# Shaping a minibinder against a DUF4351 protein from Moorena

The target is a DUF4351 domain-containing protein from Moorena, or possibly one domain of it: MQESVVYQRIIRQGLEQGKRNEVKLIIRLLNRRLGQINPQLQNQIEELSFDQLEDLGEALLDFETEVDLTNWLHQFRDK

The starting design is an 83-residue minibinder: SVLSVLIQIYPADRLFFRLVRKILRMMRRVIEDARRGEHDDIEEVRRRLRKAVKSLFDVVEVFSDNFEKLREKLEEEIEKELN

Computed backbone of the complex, before any changes:
């Protein structure tokens, strides 16, 4: 019982740290491709799921401007 | 903990391979389009290939730095568990 709670906490913490790490990697790639991006866009990226972050990683390879990033992120606001 | 660091490595590794695979497919497509004569000129082919090569090495550089930091952290956590 107590060991299960400890392992669940360790796993959750590792996943949270892993996601924050992927956000940093994505932002570094975006900065190299587009230059420093708008902080509001960085905040939106931080809210994405793991799957959405990985989809963004692939999509950013096609971006030419910050507008491309804005348009891509906008699709998750329209349901 | 060692487990916590291992959990962090997996998603970064997965993302790295997805990006490299897509870049290589993009480069292959540029070459295939050029062989079929689907490009207006050679300078556009060069531009697309240079952009893809830059993207590849940006990915390699960013992820190599990340994996080095994770390796150091993993070795640190292993030492803690052995001592």
């Amino acid at each position: 019982m107590q060991e299960s709670v400890v392992y669940q906490r360790i796993i959750r913490q590792g996943l949270e740290q892993g996601k924050r790490n992927e956000v940093k990697l994505i932002i570094r790639l975006l900065n190299r491709r587009l230059g420093q991006i708008n902080p509001q866009l960085q905040n939106q990226i931080e809210e994405l799921s793991f799957d959405q972050l990985e989809d963004l990683g692939e999509a950013l390879l096609d971006f030419e401007t910050e507008v491309d990033l804005t348009n891509w992120l906008h699709q998750f606001r329209d349901k | 903990s060692v487990l916590s660091v291992l959990i962090q490595i997996y998603p970064a590794d997965r993302l790295f391979f997805r990006l490299v695979r897509k870049i290589l497919r993009m480069m292959r497509r540029v070459i295939e389009d050029a062989r079929r004569g689907e490009h207006d000129d050679i300078e556009e082919v060069r531009r697309r290939l240079r952009k893809a090569v830059k993207s590849l090495f940006d990915v390699v550089e960013v992820f190599s730095d990340n994996f080095e930091k994770l390796r150091e952290k993993l070795e640190e956590e292993i030492e803690k568990e052995l001592n």

The site on the target is largely helical. The binder's first helix runs from target Ile10, past Gly14 and Gly18, to an acidic patch around Glu54 and Glu58. Its second helix crosses target Leu25 and Leu29, which are bordered by Arg28, Arg32 and Arg33. The structures and the effect of every sequence change are inferred from a computational model, not measured.

Each variant carries one swap in the binder and is compared with the template, the best design up to that point.

## The leucine patch and the acidic edge

The first variant changes Asn66 to His in the second helix, and predicted affinity increases. The asparagine forms a hydrogen bond with target Asn21 and rests against target Leu25. Histidine gives up that bond but lays its ring against both residues, while binder Gln8 moves its own hydrogen bond from target Gln17 to Asn21. The likely benefit is that a broader side chain covers this surface while Asn21 still has a polar partner. His66 joins the template.

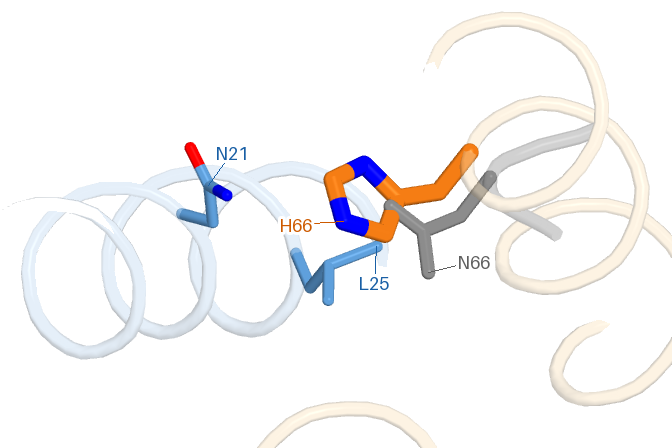
Asn66 to His beside target Asn21 and Leu25, with the old side chain in gray, the new one in orange and target residues in blue. Each close-up shows one of several predicted models, with close polar atoms joined by dashes; the text goes by what most predictions agree on, which may be fewer bonds.

In the first helix, Arg18 to Lys scores level with the template. Arginine lies along target Glu54 and Glu58 and forms salt bridges with these and with Asp55. Lysine retains only the bridge to Glu54, which suggests that a positive charge here can serve without the full network. The template keeps its arginine.

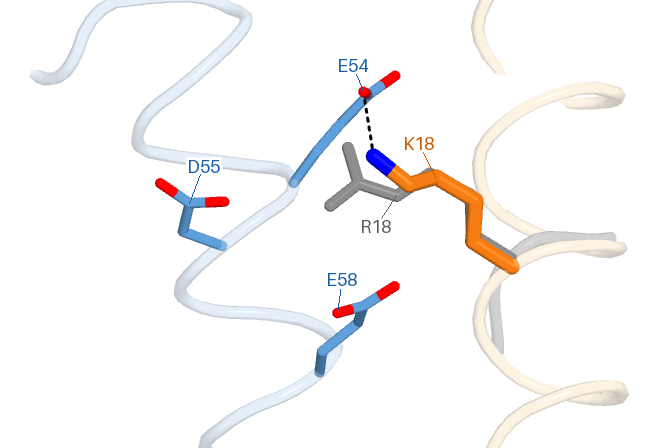
Arg18 to Lys, with target Glu54, Asp55 and Glu58.

Phe63 to Gln, in the second helix, scores far below the template. The phenyl ring sits against target Leu25, whereas glutamine hardly reaches it. A polar amide is a poor substitute for a large hydrophobic surface next to leucine, and the size of the drop suggests that this ring anchors the helix to the target.

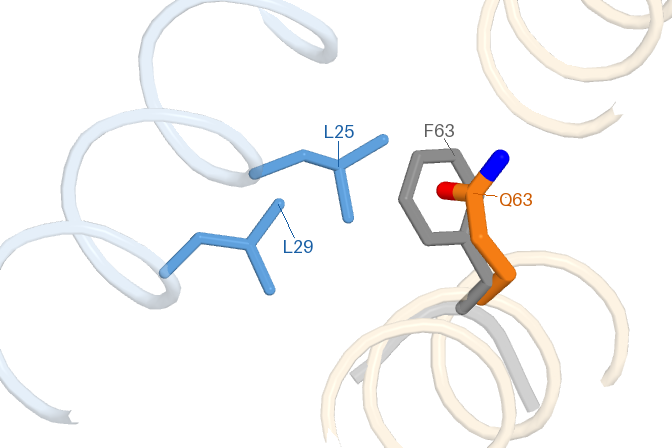
Phe63 to Gln, with target Leu25 and Leu29.

## The middle of the first helix and its neighbors

Changing binder Leu15 to Ile is computed to be unfavorable. Both side chains touch target Glu22, Ile26 and Glu54, so their direct contacts do not explain the result. Elsewhere, binder Pro11 loses touch with target Glu22, and binder Met26 with target Leu61. Isoleucine branches closer to the backbone than leucine and may seat the helix a little differently.

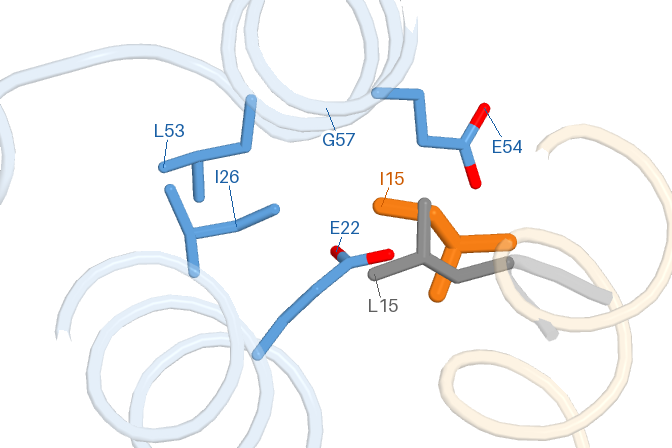
Binder Leu15 to Ile, with target Glu22, Ile26, Leu53, Glu54 and Gly57.

One turn earlier in the helix, Pro11 to Ile scores above the template. Proline contacts target Gly18, Glu22 and Phe50; isoleucine keeps these contacts and also reaches target Leu15. It plausibly fills more of the space left open by the glycine, and it restores the backbone NH that proline cannot offer to a helix. The template now carries Ile11 as well as His66.

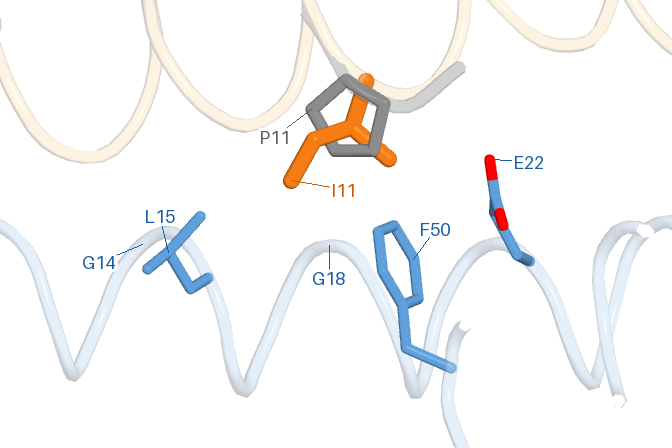
Pro11 to Ile, with target Gly14, Leu15, Gly18, Glu22 and Phe50.

Across the interface in the second helix, Glu61 to Asp leaves predicted affinity about the same. Glutamate both leans on target Arg32 and forms a salt bridge with it. The shorter aspartate keeps only the bridge, so the extra packing appears dispensable. Glu61 stays.

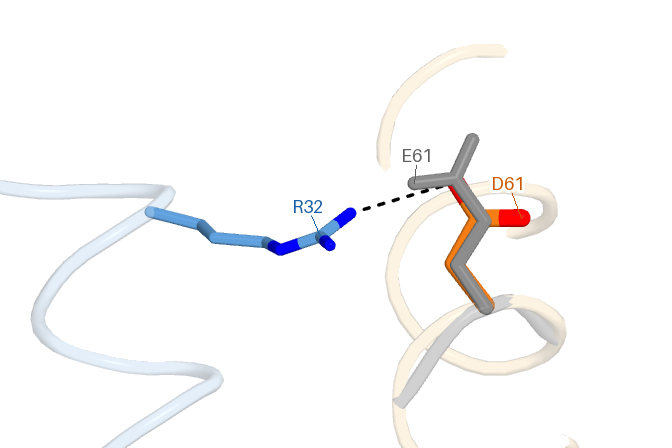
Glu61 to Asp, with target Arg32.

Swapping binder Ile11 to Leu is computed to be neutral. Leucine still meets target Leu15, Gly18 and Phe50, though it loses Glu22, and binder Leu15 slips away from target Ile26. Position 11 seems indifferent to where the side chain branches, and the template retains isoleucine.

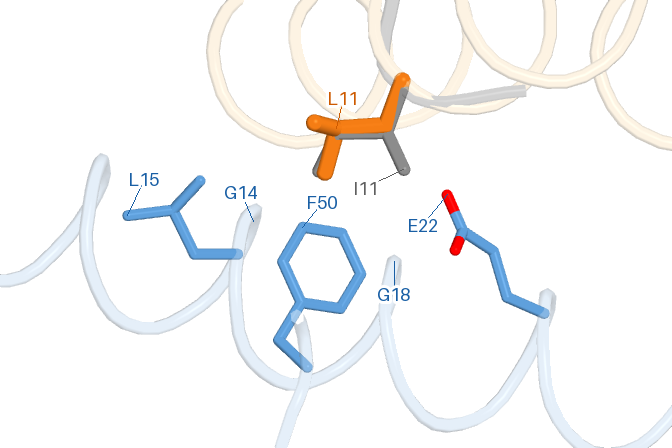
Binder Ile11 to Leu, with target Gly14, Leu15, Gly18, Glu22 and Phe50.

With binder Leu15 to Tyr, predicted affinity decreases. In the current template, leucine touches target Glu22 and Ile26. Tyrosine adds contact with target Glu54 and Gly57 and makes hydrogen bonds to the backbone of Leu53 and Gly57, while binder Lys22 stops resting on target Glu58. The added contacts do not account for a loss, but the bulky ring may be awkward to accommodate. Since isoleucine also falls short, the site appears to select for leucine's particular shape.

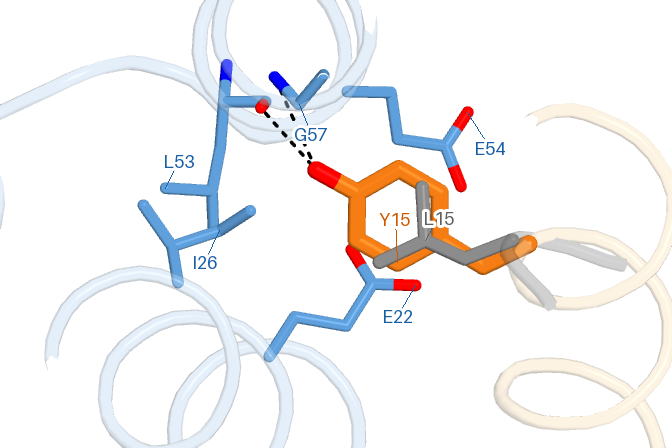
Binder Leu15 to Tyr, with target Glu22, Ile26, Leu53, Glu54 and Gly57.

The variant with Val59 to Ile, in the second helix, scores on a par with the template. Either residue presses against target Leu29, and the added methyl group finds no new partner. A compact hydrophobic side chain seems sufficient, and valine remains.

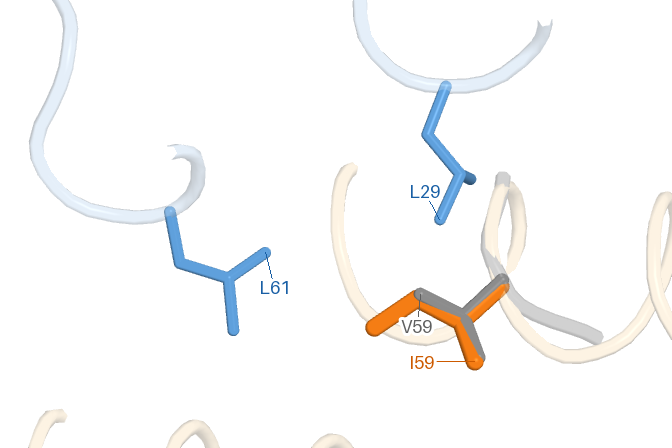
Val59 to Ile, with target Leu29 and Leu61.

For binder Ile11 to Arg, predicted affinity is essentially unchanged. Arginine gives up isoleucine's packing against target Gly18 and Glu22 but still lies against target Leu15 and Phe50, and its charged tip forms salt bridges with target Glu22 and Glu54. These may offset the lost packing. Isoleucine, leucine and arginine all reach target Leu15 and all lack proline's backbone constraint, so either feature could explain the earlier gain. The swap is not carried forward.

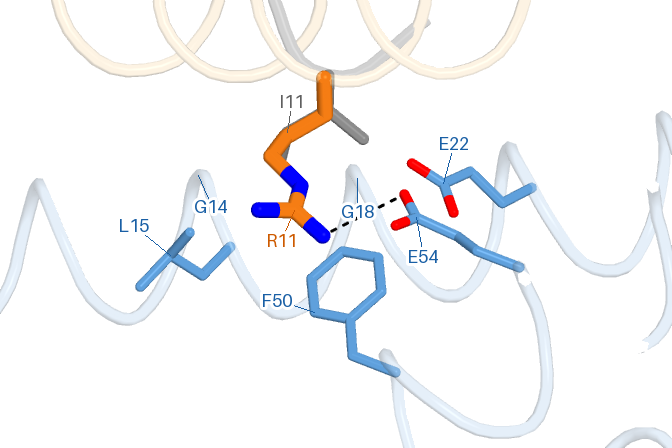
Binder Ile11 to Arg, with target Gly14, Leu15, Gly18, Glu22, Phe50 and Glu54.

Arg18 to Tyr scores below the template. Tyrosine lies against target Glu58 and forms a hydrogen bond with it, but arginine's salt bridges to target Glu54, Asp55 and Glu58 disappear. Binder Lys22 picks up a bridge to Glu58, apparently without making up the difference. Because lysine is tolerated at position 18 and tyrosine is not, positive charge is probably what this acidic patch rewards.

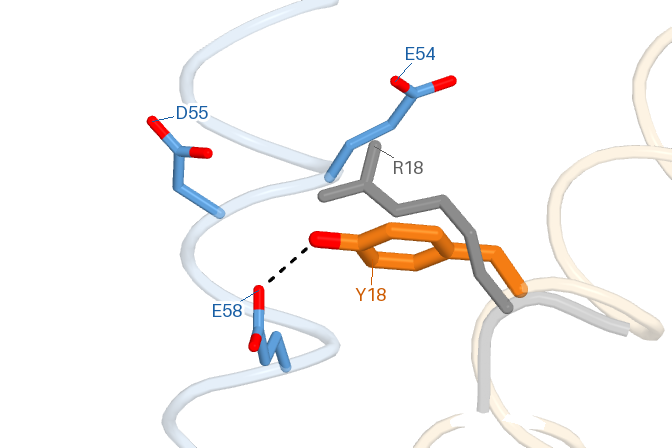
Arg18 to Tyr, with target Glu54, Asp55 and Glu58.

Ala12 to Pro is computed to be unfavorable. Alanine only grazes target Glu22, and proline similarly brushes Glu22 and target Leu25, so little changes in direct contact. The cause may lie in the backbone: proline tends to distort a helix, and one turn away binder Gln8 loses its hydrogen bond to target Asn21.

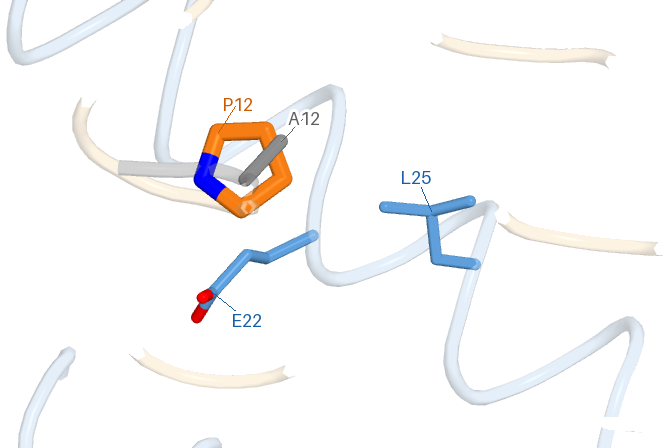
Ala12 to Pro, with target Glu22 and Leu25.

## Hydrophobic contacts along the two helices

Near the start of the first helix, Ile7 to Leu scores about the same as the template. Isoleucine covers target Ile11, Gly14 and Leu15. Leucine no longer reaches Leu15, while binder Leu3 gains contact with target Ile11. This nonpolar stretch seems to accept either arrangement, and Ile7 is kept.

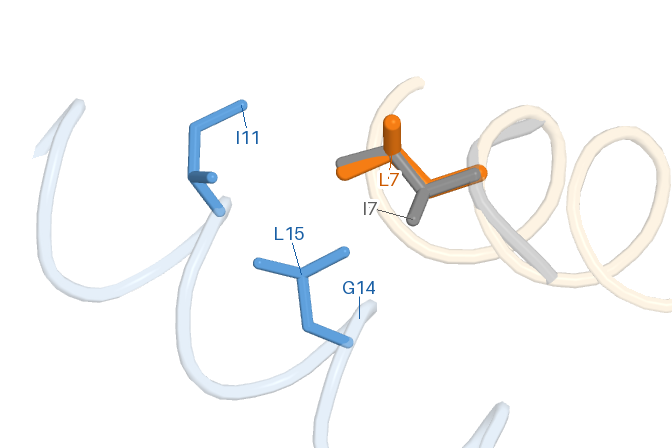
Ile7 to Leu, with target Ile11, Gly14 and Leu15.

Val62 to Ile, in the second helix, makes no appreciable difference to predicted affinity. Valine nestles among target Leu25, Leu29, Arg28 and Arg32. Isoleucine holds on to just Arg28 and Leu29, and binder Val59 loses its contact with Leu29. The larger residue is tolerated despite this sparser packing, but it does not replace valine in the template.

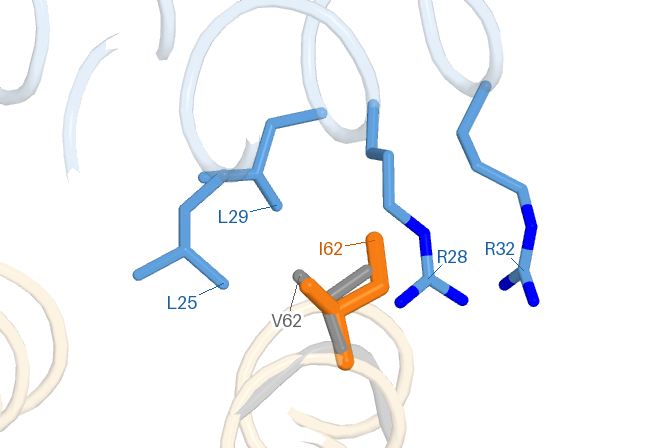
Val62 to Ile, with target Leu25, Arg28, Leu29 and Arg32.

The swap of Leu3 to Ile is computed to be neutral. Both residues sit against target Tyr7 and Ile10. At this end of the first helix, nonpolar side chains of equal size appear interchangeable, and leucine stays.

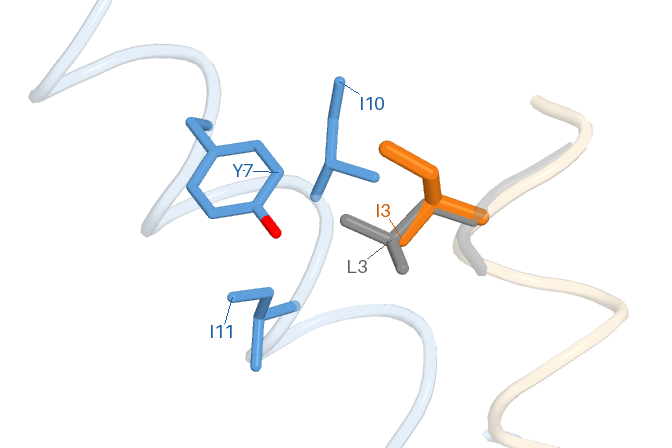
Leu3 to Ile, with target Tyr7, Ile10 and Ile11.

## The charged rim

Reversing a charge in the first helix, Lys22 to Glu, leaves predicted affinity roughly where it was. Lysine forms a salt bridge with target Asp62 and a hydrogen bond to the backbone of target Glu58. Glutamate loses both and brings its negative charge close to Glu58, yet it still lies along Glu58 and target Leu61. The retained packing may matter more here than the charge, in contrast to position 18. Lys22 remains in the template.

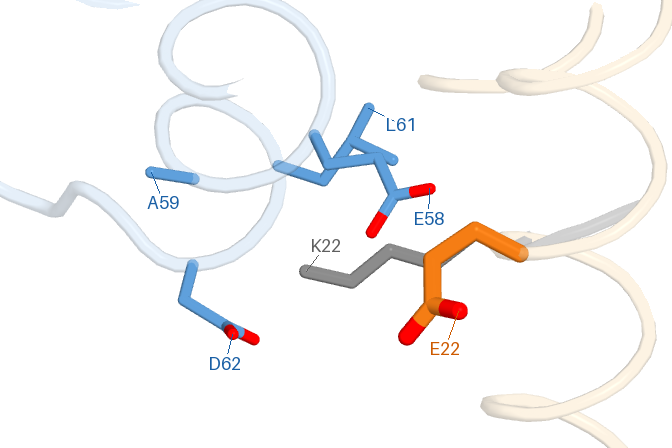
Lys22 to Glu, with target Glu58, Ala59, Leu61 and Asp62.

In the second helix, Lys54 to His scores even with the template and is not adopted. Lysine makes only a glancing contact with target Arg32, and histidine has no consistent partner on the target. The position probably lies too far out to contribute much.

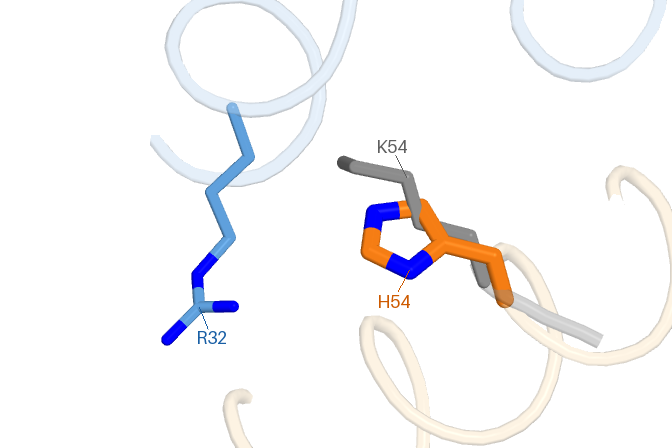
Lys54 to His, with target Arg32.

When Asp58 is changed to Gly, predicted affinity holds about steady. Aspartate rests against target Arg32 and forms a salt bridge with it; glycine merely skims Arg32 and target Leu29. Binder Val59 also loses contact with Leu29, and binder Val62 with Arg32. The contacts alone do not explain this tolerance, although binder Glu61 still pairs with Arg32 and may make the aspartate redundant. The template keeps Asp58.

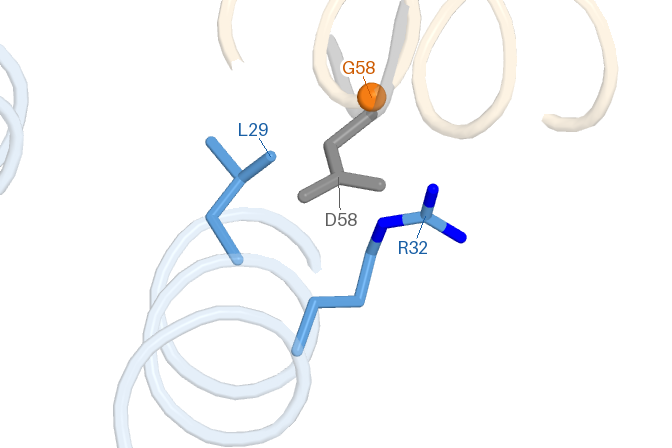
Asp58 to Gly, with target Leu29 and Arg32.

Lys51 to Met is computed to be neither favorable nor unfavorable. Lysine forms a salt bridge with target Glu64 and a hydrogen bond to the backbone of target Phe63, but it also sits near the like charge of target Arg33. Methionine, which just brushes Arg33, removes the attractions and the repulsion together, and these may roughly cancel. Lys51 is retained.

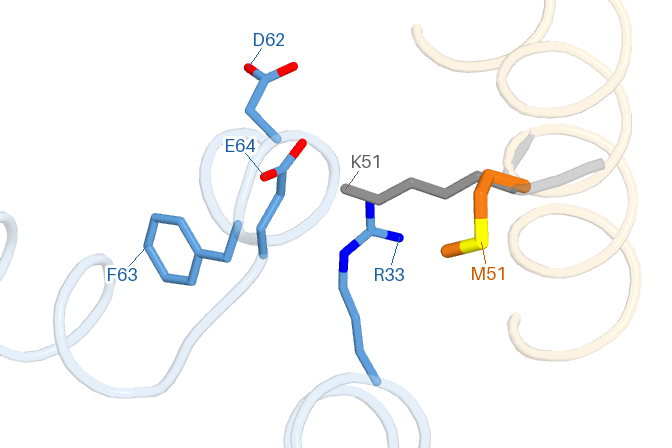
Lys51 to Met, with target Arg33, Asp62, Phe63 and Glu64.

## The complete interface

The best design overall combines Asn66 to His with Pro11 to Ile. It scores above the starting design, and its interface is predicted with confidence.

Its sequence is: SVLSVLIQIYIADRLFFRLVRKILRMMRRVIEDARRGEHDDIEEVRRRLRKAVKSLFDVVEVFSDHFEKLREKLEEEIEKELN

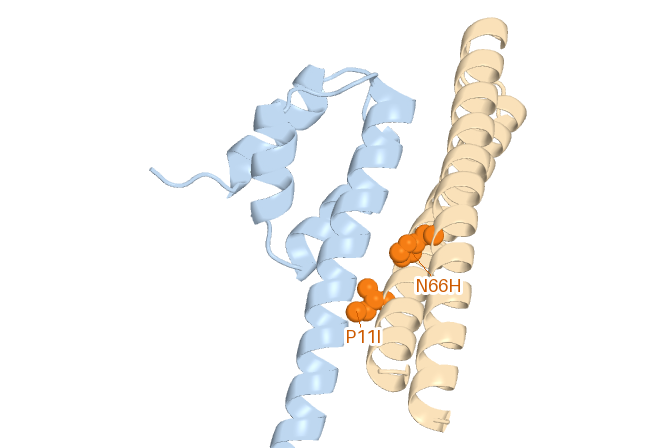
The final complex, with the target in pale blue, the binder in pale orange and the side chains that differ from the start as orange spheres.

## What the target wants from a binder

The predictions favor a hydrophobic center with one well-placed positive charge. On the binder's second helix, they call for a large nonpolar side chain such as Phe63 against target Leu25, where glutamine brings the steepest decline of any swap. Histidine is preferred to asparagine at position 66, covering target Asn21 and Leu25.

On the first helix, they favor a side chain at position 11 that reaches target Leu15 and Phe50, with isoleucine, leucine and arginine serving about equally. Position 15 does best with leucine, next to target Glu22 and Ile26. Position 18 needs arginine or lysine facing the acidic patch around target Glu54.

There is more freedom elsewhere. Binder positions 3, 7, 59 and 62 accept the similar aliphatic residues tried, and the charged positions 22, 51, 54, 58 and 61 each tolerate a swap, although these are tested only one at a time. The changes to avoid, according to the predictions, are proline at position 11 or 12, isoleucine or tyrosine at 15, an uncharged ring at 18 and, above all, a polar side chain such as glutamine at 63.